Reading the interface between an antibody Fv and a ParB/Sulfiredoxin domain

The starting design is an antibody Fv whose heavy chain (HC) and light chain (LC) sit across helices, strands and loops of a ParB/Sulfiredoxin domain-containing protein from Cyanobacteriota. Every structure here, and every gain, loss or tie in binding, is computed rather than measured.

Target sequence: MDIETVPVKMSDIRIPKRSELNELKIRALENSPNSLSSLLHDKKEPIVLYRGTRPYEICNGRHRIYLAAQQGIKVIPAGFN

Starting design: VH: QVQLQQSGPRLVRPSQTLSLTCAISGDSVSKRLVSWSWIRQSPSRGLEWLGRTGYSSWVENKYAVSVESRITVNPDTSRNQFTLQLNSVTPEDTALYYCARSGEGSVFYDYFLYWGQGTLVTVSS VL: QSALTQPASVSGSPGQSITISCTGTSSDVKRLYVVHWYQQHPDKAPKVLLYESDERASGVSSRFSGSKSGNTASLTISGLQAEDQADYHCQSYDSDYNTVFGGGTKLTVL

Folding the sequences together gives this model.
Amino acid sequence: MDIETVPVKMSDIRIPKRSELNELKIRALENSPNSLSSLLHDKKEPIVLYRGTRPYEICNGRHRIYLAAQQGIKVIPAGFN
Amino acid sequence: QVQLQQSGPRLVRPSQTLSLTCAISGDSVSKRLVSWSWIRQSPSRGLEWLGRTGYSSWVENKYAVSVESRITVNPDTSRNQFTLQLNSVTPEDTALYYCARSGEGSVFYDYFLYWGQGTLVTVSS
Amino acid sequence: QSALTQPASVSGSPGQSITISCTGTSSDVKRLYVVHWYQQHPDKAPKVLLYESDERASGVSSRFSGSKSGNTASLTISGLQAEDQADYHCQSYDSDYNTVFGGGTKLTVL
Repeated sequence: MDIETVPVKMSDIRIPKRSELNELKIRALENSPNSLSSLLHDKKEPIVLYRGTRPYEICNGRHRIYLAAQQGIKVIPAGFN
Repeated sequence: QVQLQQSGPRLVRPSQTLSLTCAISGDSVSKRLVSWSWIRQSPSRGLEWLGRTGYSSWVENKYAVSVESRITVNPDTSRNQFTLQLNSVTPEDTALYYCARSGEGSVFYDYFLYWGQGTLVTVSS
Repeated sequence: QSALTQPASVSGSPGQSITISCTGTSSDVKRLYVVHWYQQHPDKAPKVLLYESDERASGVSSRFSGSKSGNTASLTISGLQAEDQADYHCQSYDSDYNTVFGGGTKLTVL
């Protein structure tokens, strides 16, 4: 499935709190052999946001976006559903 | 005030390795959420991004397809600098070489905020 | 054969407005989602002018503005001045997020 990604400001996304997330998935990402940056722009598993008004809700990639926010990144590639 | 000071040879023979150094003052090569790039400029090709080293340990290095088999960009934290190694050069690698630091927080969409003074490198017999 | 096409030159008189275009011309650069613009005076390194399509870098005059639509971005310089005479470069990204530059535009102020 080819979802076109565009730059999206992190400030336009509703960032989940850690309490909303699956701890096992967070630990798996933190221990991944792949860098977080490579996971954020993985064309096979793109970040996907729901269409709507800002702040956008996350359709796919909640855990990756949480970790990216912790790193202080300001813009990510994301598609819209 | 961030400053980038370049050094390296002005003449390199075909088939040799071009090595350039970019010394950093007013900043750290290990600064989070910036990248350190090499960009070259020639009359026939204009500006050409070559590659970068990176945003903290979670960000991978990246190289332009046209040179990826021949290029390495490395940070050197002990000397607060980063380097370009371009192997197997030809006269087509003759250009004005710049080092540059990105703006902050733009890991995927880098723009180049600080530039070195430029080093004109001629590849010739 | 840049993936981004710019006019080779443009000219204008002091006080006029001019526009420099930057167009994605390859299958890898069909839509310009992010564009950066650089000004380069002779014998100097490029200097970022606009980033993220329309954000002015620190110290850049409001006479410089940017826009984009589809596969084309534009830099507009209003109230043209002699010191605006320079080369102008656009920058975007291919489908793998590699940096690409336009071929550059020489602006002459008559």

Numbering runs sequentially along each chain, without an antibody scheme. From CDR-H3, HC F108 lies between the target's helical S37, L40 and H41 and its I73, I76 and P77, while HC Y109 covers the target's strand residues P7, V75 and P77. HC R32, L33 and W58 gather around target Q71 and G72. LC Y33, V34 and Y97 meet the target's E4 to P7 stretch, and LC D96 forms a salt bridge with target K43. Each variant is made from, and compared with, the best design so far, called the parent.

The first variant combines HC V107A and LC Y33L. The valine only grazes target S37, whereas the tyrosine hydrogen-bonds to target E4 and rests against E4, V6 and P7. Predicted affinity is sharply down, and the parent stays. No reliable pose emerges. Leucine lacks tyrosine's polar group and reach, which may matter, but either mutation could be responsible.

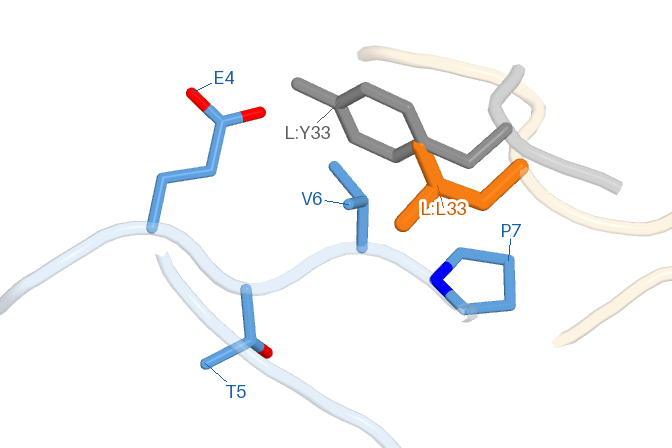
LC Y33L beside target E4, V6 and P7, with the old side chain gray, the new one orange and target residues blue. The close-ups each come from a single predicted structure, whose polar contacts are dashed; a bond that most other predictions lack is treated as absent in the text.

Next come HC F108Y and LC Y33N, changing the ring lodged against target L40, H41 and I73 and the tyrosine beside target E4. This variant's affinity is estimated to be far below the parent's, so it is dropped. Its placement is uncertain. An added hydroxyl could be costly in the largely nonpolar surroundings of HC 108, though the pair does not isolate that effect.

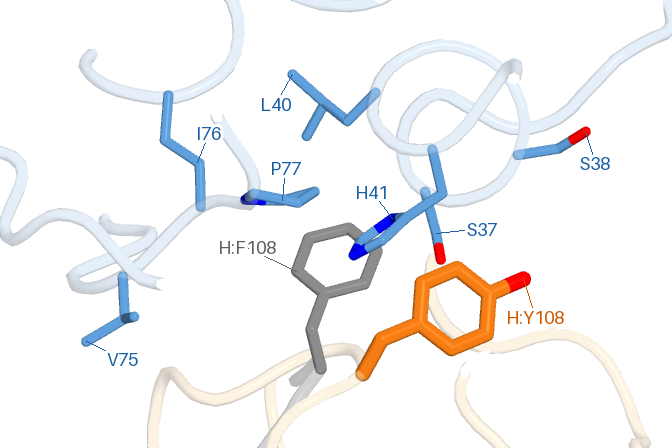
HC F108Y among target S37, L40, H41, I76 and P77.

HC Y109E, on its own, replaces the ring covering target P7, V75 and P77. The prediction marks it as strongly affinity-reducing, and it is discarded. There is no dependable pose to inspect, but glutamate probably suits this patch poorly: it offers less packing surface, and proline and valine side chains cannot compensate a buried charge.

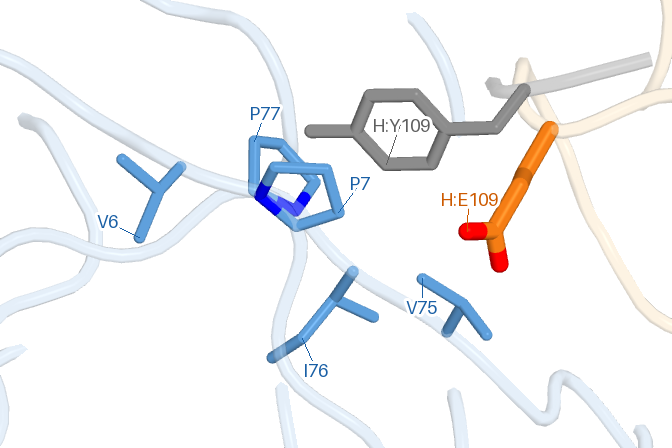
HC Y109E beside target P7, V75 and P77.

HC Y109K changes the same ring, together with LC Y97M, whose tyrosine hydrogen-bonds to target T5 and touches H41 and P77. The expected effect is much weaker binding, and the parent stands. Again the complex cannot be placed with confidence. Both charges have now fared badly at HC 109, consistent with a need for nonpolar surface, although the LC mutation may contribute.

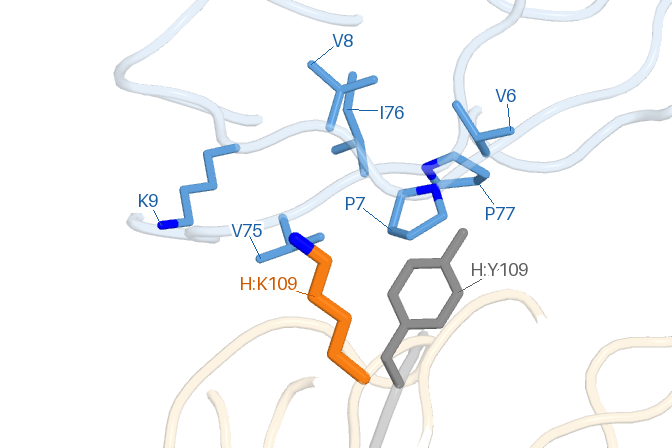
HC Y109K, laid onto the parent's pose, near target P7, V75 and P77.

LC Y33N and LC V34Q alter neighbours that both touch target P7, the tyrosine also reaching E4 and V6. Predicted affinity is about flat, so neither is adopted. LC N33 keeps target V6 and P7 but loses E4, LC Q34 keeps P7, and HC Y109 gains target I76. The ring and its hydrogen bond thus seem dispensable in this setting, which shifts suspicion for the earlier HC F108Y and LC Y33N result toward F108Y.

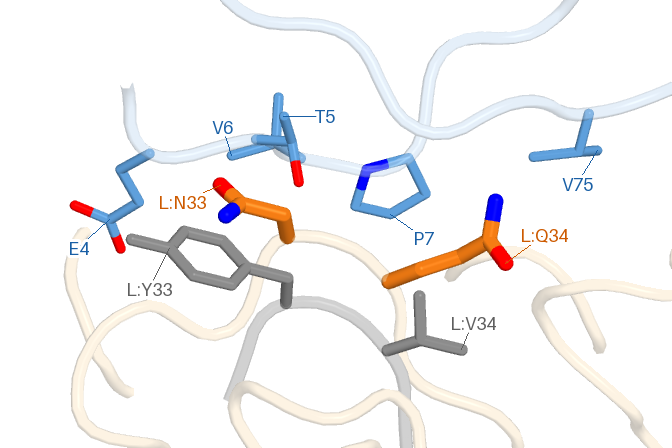
LC Y33N and V34Q with target E4, V6, P7 and V75.

HC G105E and HC F108E replace a glycine that shares a backbone hydrogen bond with target K74 and the phenylalanine between the target's helix and strand. Affinity is estimated to fall far below the parent's, and the pair is rejected. No convincing pose results. Burying a charge near target L40 and I73 is one plausible cost, and restricting the glycine's backbone freedom is another.

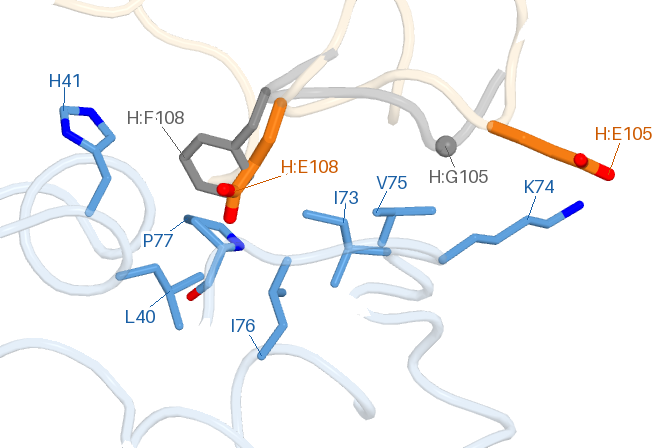
HC G105E and F108E, laid onto the parent's pose, near target L40, H41, I73 and K74.

HC W58Q accompanies HC F108A. The tryptophan lies against target L36, S37 and Q71, hydrogen-bonding to the last two, and the phenylalanine meets the same helix at S37, L40 and H41. The pair is predicted to be affinity-reducing and is not kept. With the pose unresolved, the simplest inference is that removing two aromatic side chains sacrifices too much packing.

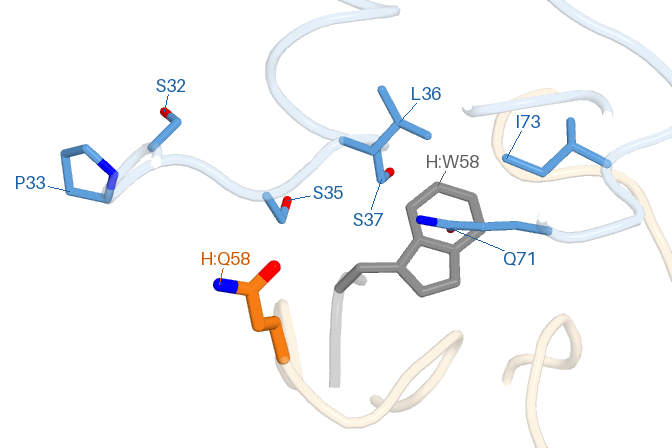
HC W58Q beside target L36, S37, Q71 and I73.

HC E60H and LC Y97H introduce two histidines. The glutamate only brushes target S35, S37, S38 and H41, while the tyrosine engages target T5, H41 and P77. Binding is expected to get much weaker, so the parent remains. The new contacts cannot be read reliably. A shorter ring might miss T5, but the lost negative charge could also matter.

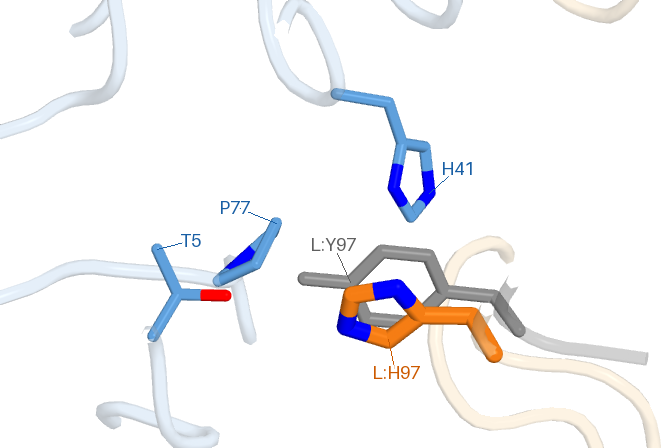
LC Y97H with target T5, H41 and P77.

LC V34L lengthens a side chain that touches only target P7. Predicted affinity is sharply up, and this variant becomes the parent. Leucine reaches both P7 and V75 on the target, and HC Y109 picks up target I76. Better filling of this nonpolar patch apparently outweighs the losses: HC L33 leaves target I73, and the hydrogen bonds from HC W58 to target Q71 and from LC Y33 to target E4 disappear.

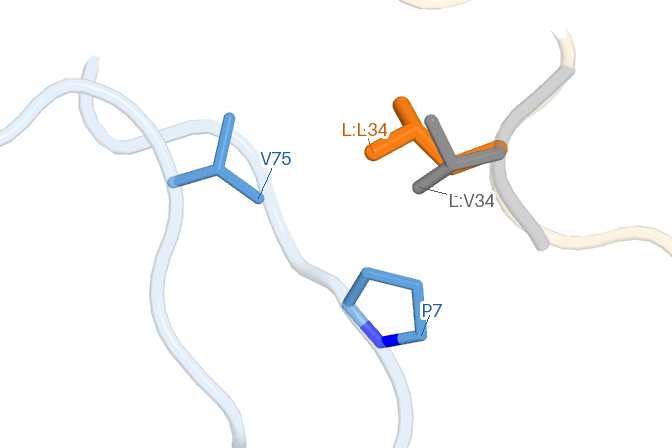
LC V34L beside target P7 and V75, with the old binder laid onto the new pose.

HC R32Q, HC L33V and LC L34N change, respectively, a hydrogen bond partner of target Q71, a contact with target G72, and the leucine spanning target P7 and V75. Estimated affinity is lower than the parent's, so none is retained. Both HC residues now merely skim the target, LC N34 loses V75, and HC F108 loses target I76. Reduced packing probably costs more than is recovered by new hydrogen bonds from HC W58 to target Q71 and from HC E60 to target S35 and S37.

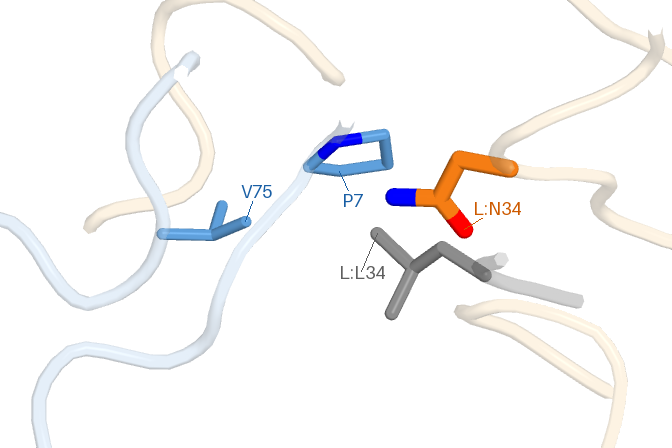
LC L34N beside target P7 and V75.

HC K31R, HC S106N and LC R31Y all change residues with no stable hold on the target. The set is predicted to be affinity-enhancing, and all three enter the parent. Only HC N106 approaches the target, lightly, at K74 and V75, while HC W58 trades its backbone hydrogen bond to target S37 for a bond to Q71. These small shifts do not explain the gain.

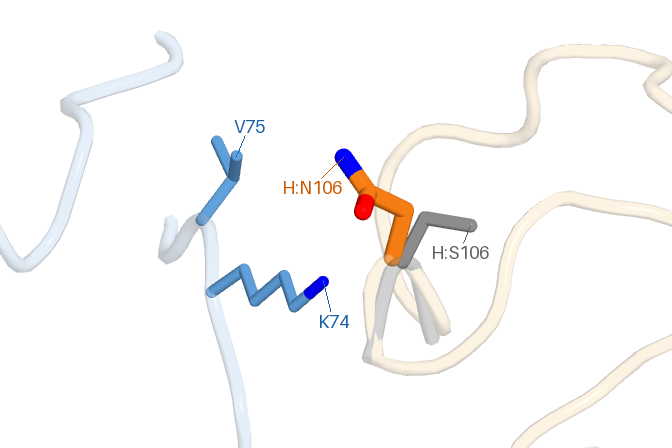
HC S106N near target K74 and V75.

LC D96S removes an aspartate that, in this parent, has only glancing contact with target K43. Binding is expected to be neither stronger nor weaker, and the aspartate stays. Serine makes no lasting contact, suggesting that the starting salt bridge contributes little by this stage.

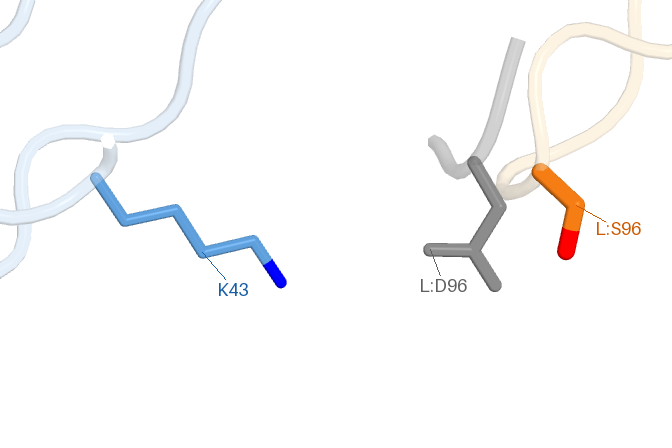
LC D96S near target K43.

HC S57W enlarges a residue just brushing target S35 and S37, and LC Y33T shrinks one resting on target V6 and P7. Predicted affinity is steeply down, and the parent is unchanged. The tryptophan meets target S35 and L36, but HC W58 loses target S37 and L40, and HC R32 loses its hydrogen bond to the target's Q71 backbone. The threonine scarcely reaches P7. Added bulk may displace useful HC contacts while the LC gives up packing that asparagine had preserved.

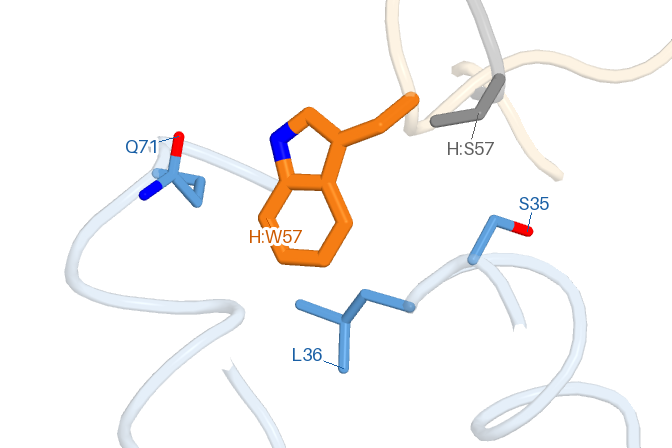
HC S57W with target S35, L36 and Q71.

HC Y55V and HC S102N alter two positions that make no consistent target contact. The variant's affinity is estimated to exceed the parent's, and both mutations are carried forward. Neither new residue engages the target, yet HC N106 settles against target K74, and salt bridges appear from LC K30 to target E4 and from LC E55 to target K9. An indirect change in loop shape or seating is plausible, with no way to credit either mutation alone.

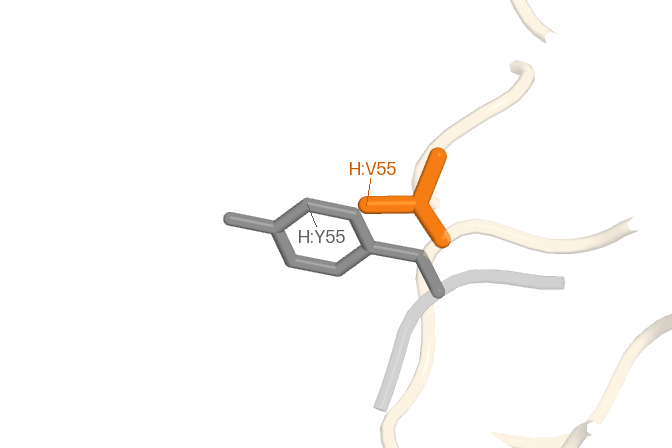
HC Y55V, with no target residue close enough to draw.

HC V55Q, HC N106S and LC L34K change a noncontacting valine, the asparagine against target K74, and the leucine now touching target P7, K9 and V75. The prediction classes them as strongly affinity-reducing, and they are dropped. No trustworthy pose is available. Lysine would bring positive charge to a nonpolar patch beside target K9, a likely penalty, though the HC mutations may add to it.

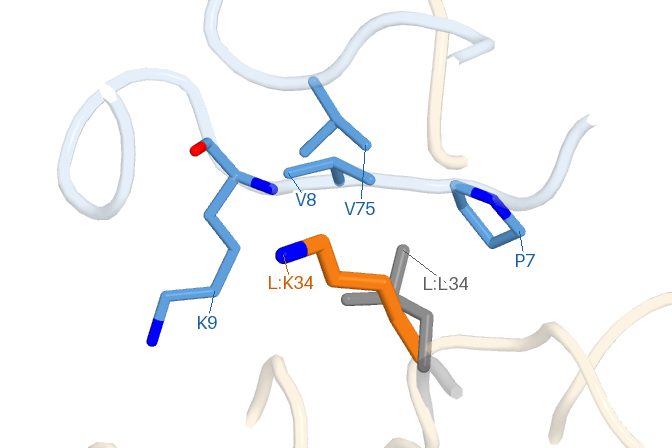
LC L34K, laid onto the parent's pose, near target P7, K9 and V75.

HC N102T, HC N106V and LC Y97F replace an asparagine without target contacts, the asparagine on target K74, and the tyrosine that hydrogen-bonds to target T5 and touches H41. Binding is expected to become much weaker, so the parent holds. HC T102 stays clear of the target, HC V106 loses K74, and LC F97 touches T5 but loses the hydrogen bond and H41. The missing hydroxyl and the lost K74 contact are both reasonable suspects.

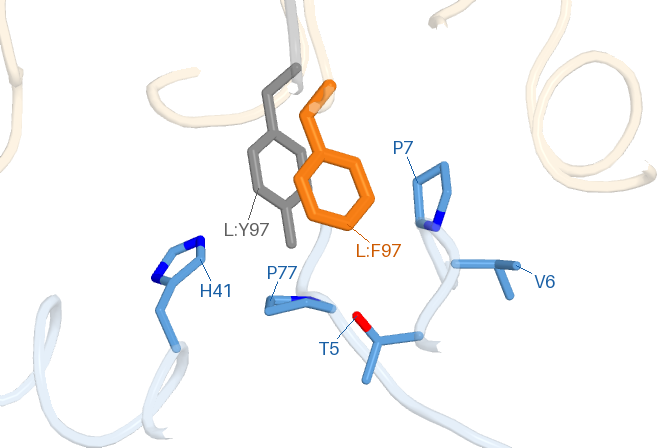
LC Y97F with target T5, H41 and P77.

The best design overall carries HC K31R, Y55V, S102N and S106N with LC R31Y and V34L. It is predicted to bind far better than the start, and its interface is modelled with confidence.

Final design: VH: QVQLQQSGPRLVRPSQTLSLTCAISGDSVSRRLVSWSWIRQSPSRGLEWLGRTGVSSWVENKYAVSVESRITVNPDTSRNQFTLQLNSVTPEDTALYYCARNGEGNVFYDYFLYWGQGTLVTVSS VL: QSALTQPASVSGSPGQSITISCTGTSSDVKYLYLVHWYQQHPDKAPKVLLYESDERASGVSSRFSGSKSGNTASLTISGLQAEDQADYHCQSYDSDYNTVFGGGTKLTVL

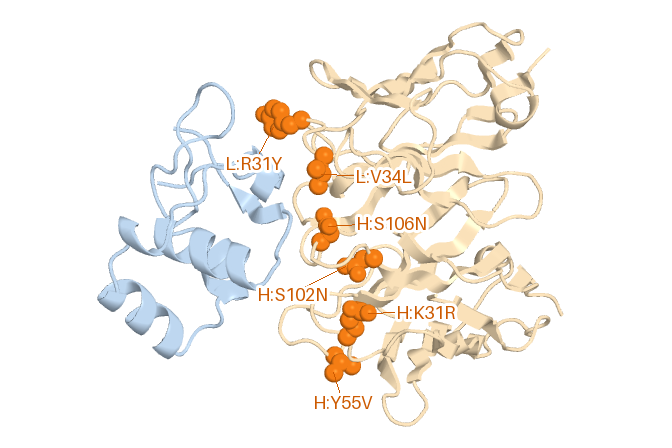
The final complex, with the target pale blue, the binder pale orange and side chains that differ from the start as orange spheres.

The predictions favor close nonpolar coverage of the target's P7, V75 and P77 patch, with tyrosine at HC 109 and leucine at LC 34. These are the firmest lessons, since single mutations support both. Evidence from combined mutations also favors phenylalanine at HC 108 and tryptophan at HC 58 against the target's helix and I73.

Around that core, the preferred design keeps LC Y97 hydrogen-bonded to target T5, HC R32 bonded to target Q71, HC G105 and N106 against target K74, and a side chain at LC 33 that reaches target V6 and P7. Its charges find partners, with LC K30 meeting target E4 and LC D54 and E55 meeting target K9, while the charge at LC 96 appears optional. The predictions argue against charge at HC 108, HC 109 or LC 34, against stripping out the central aromatic rings and, more tentatively, against extra bulk at HC 57.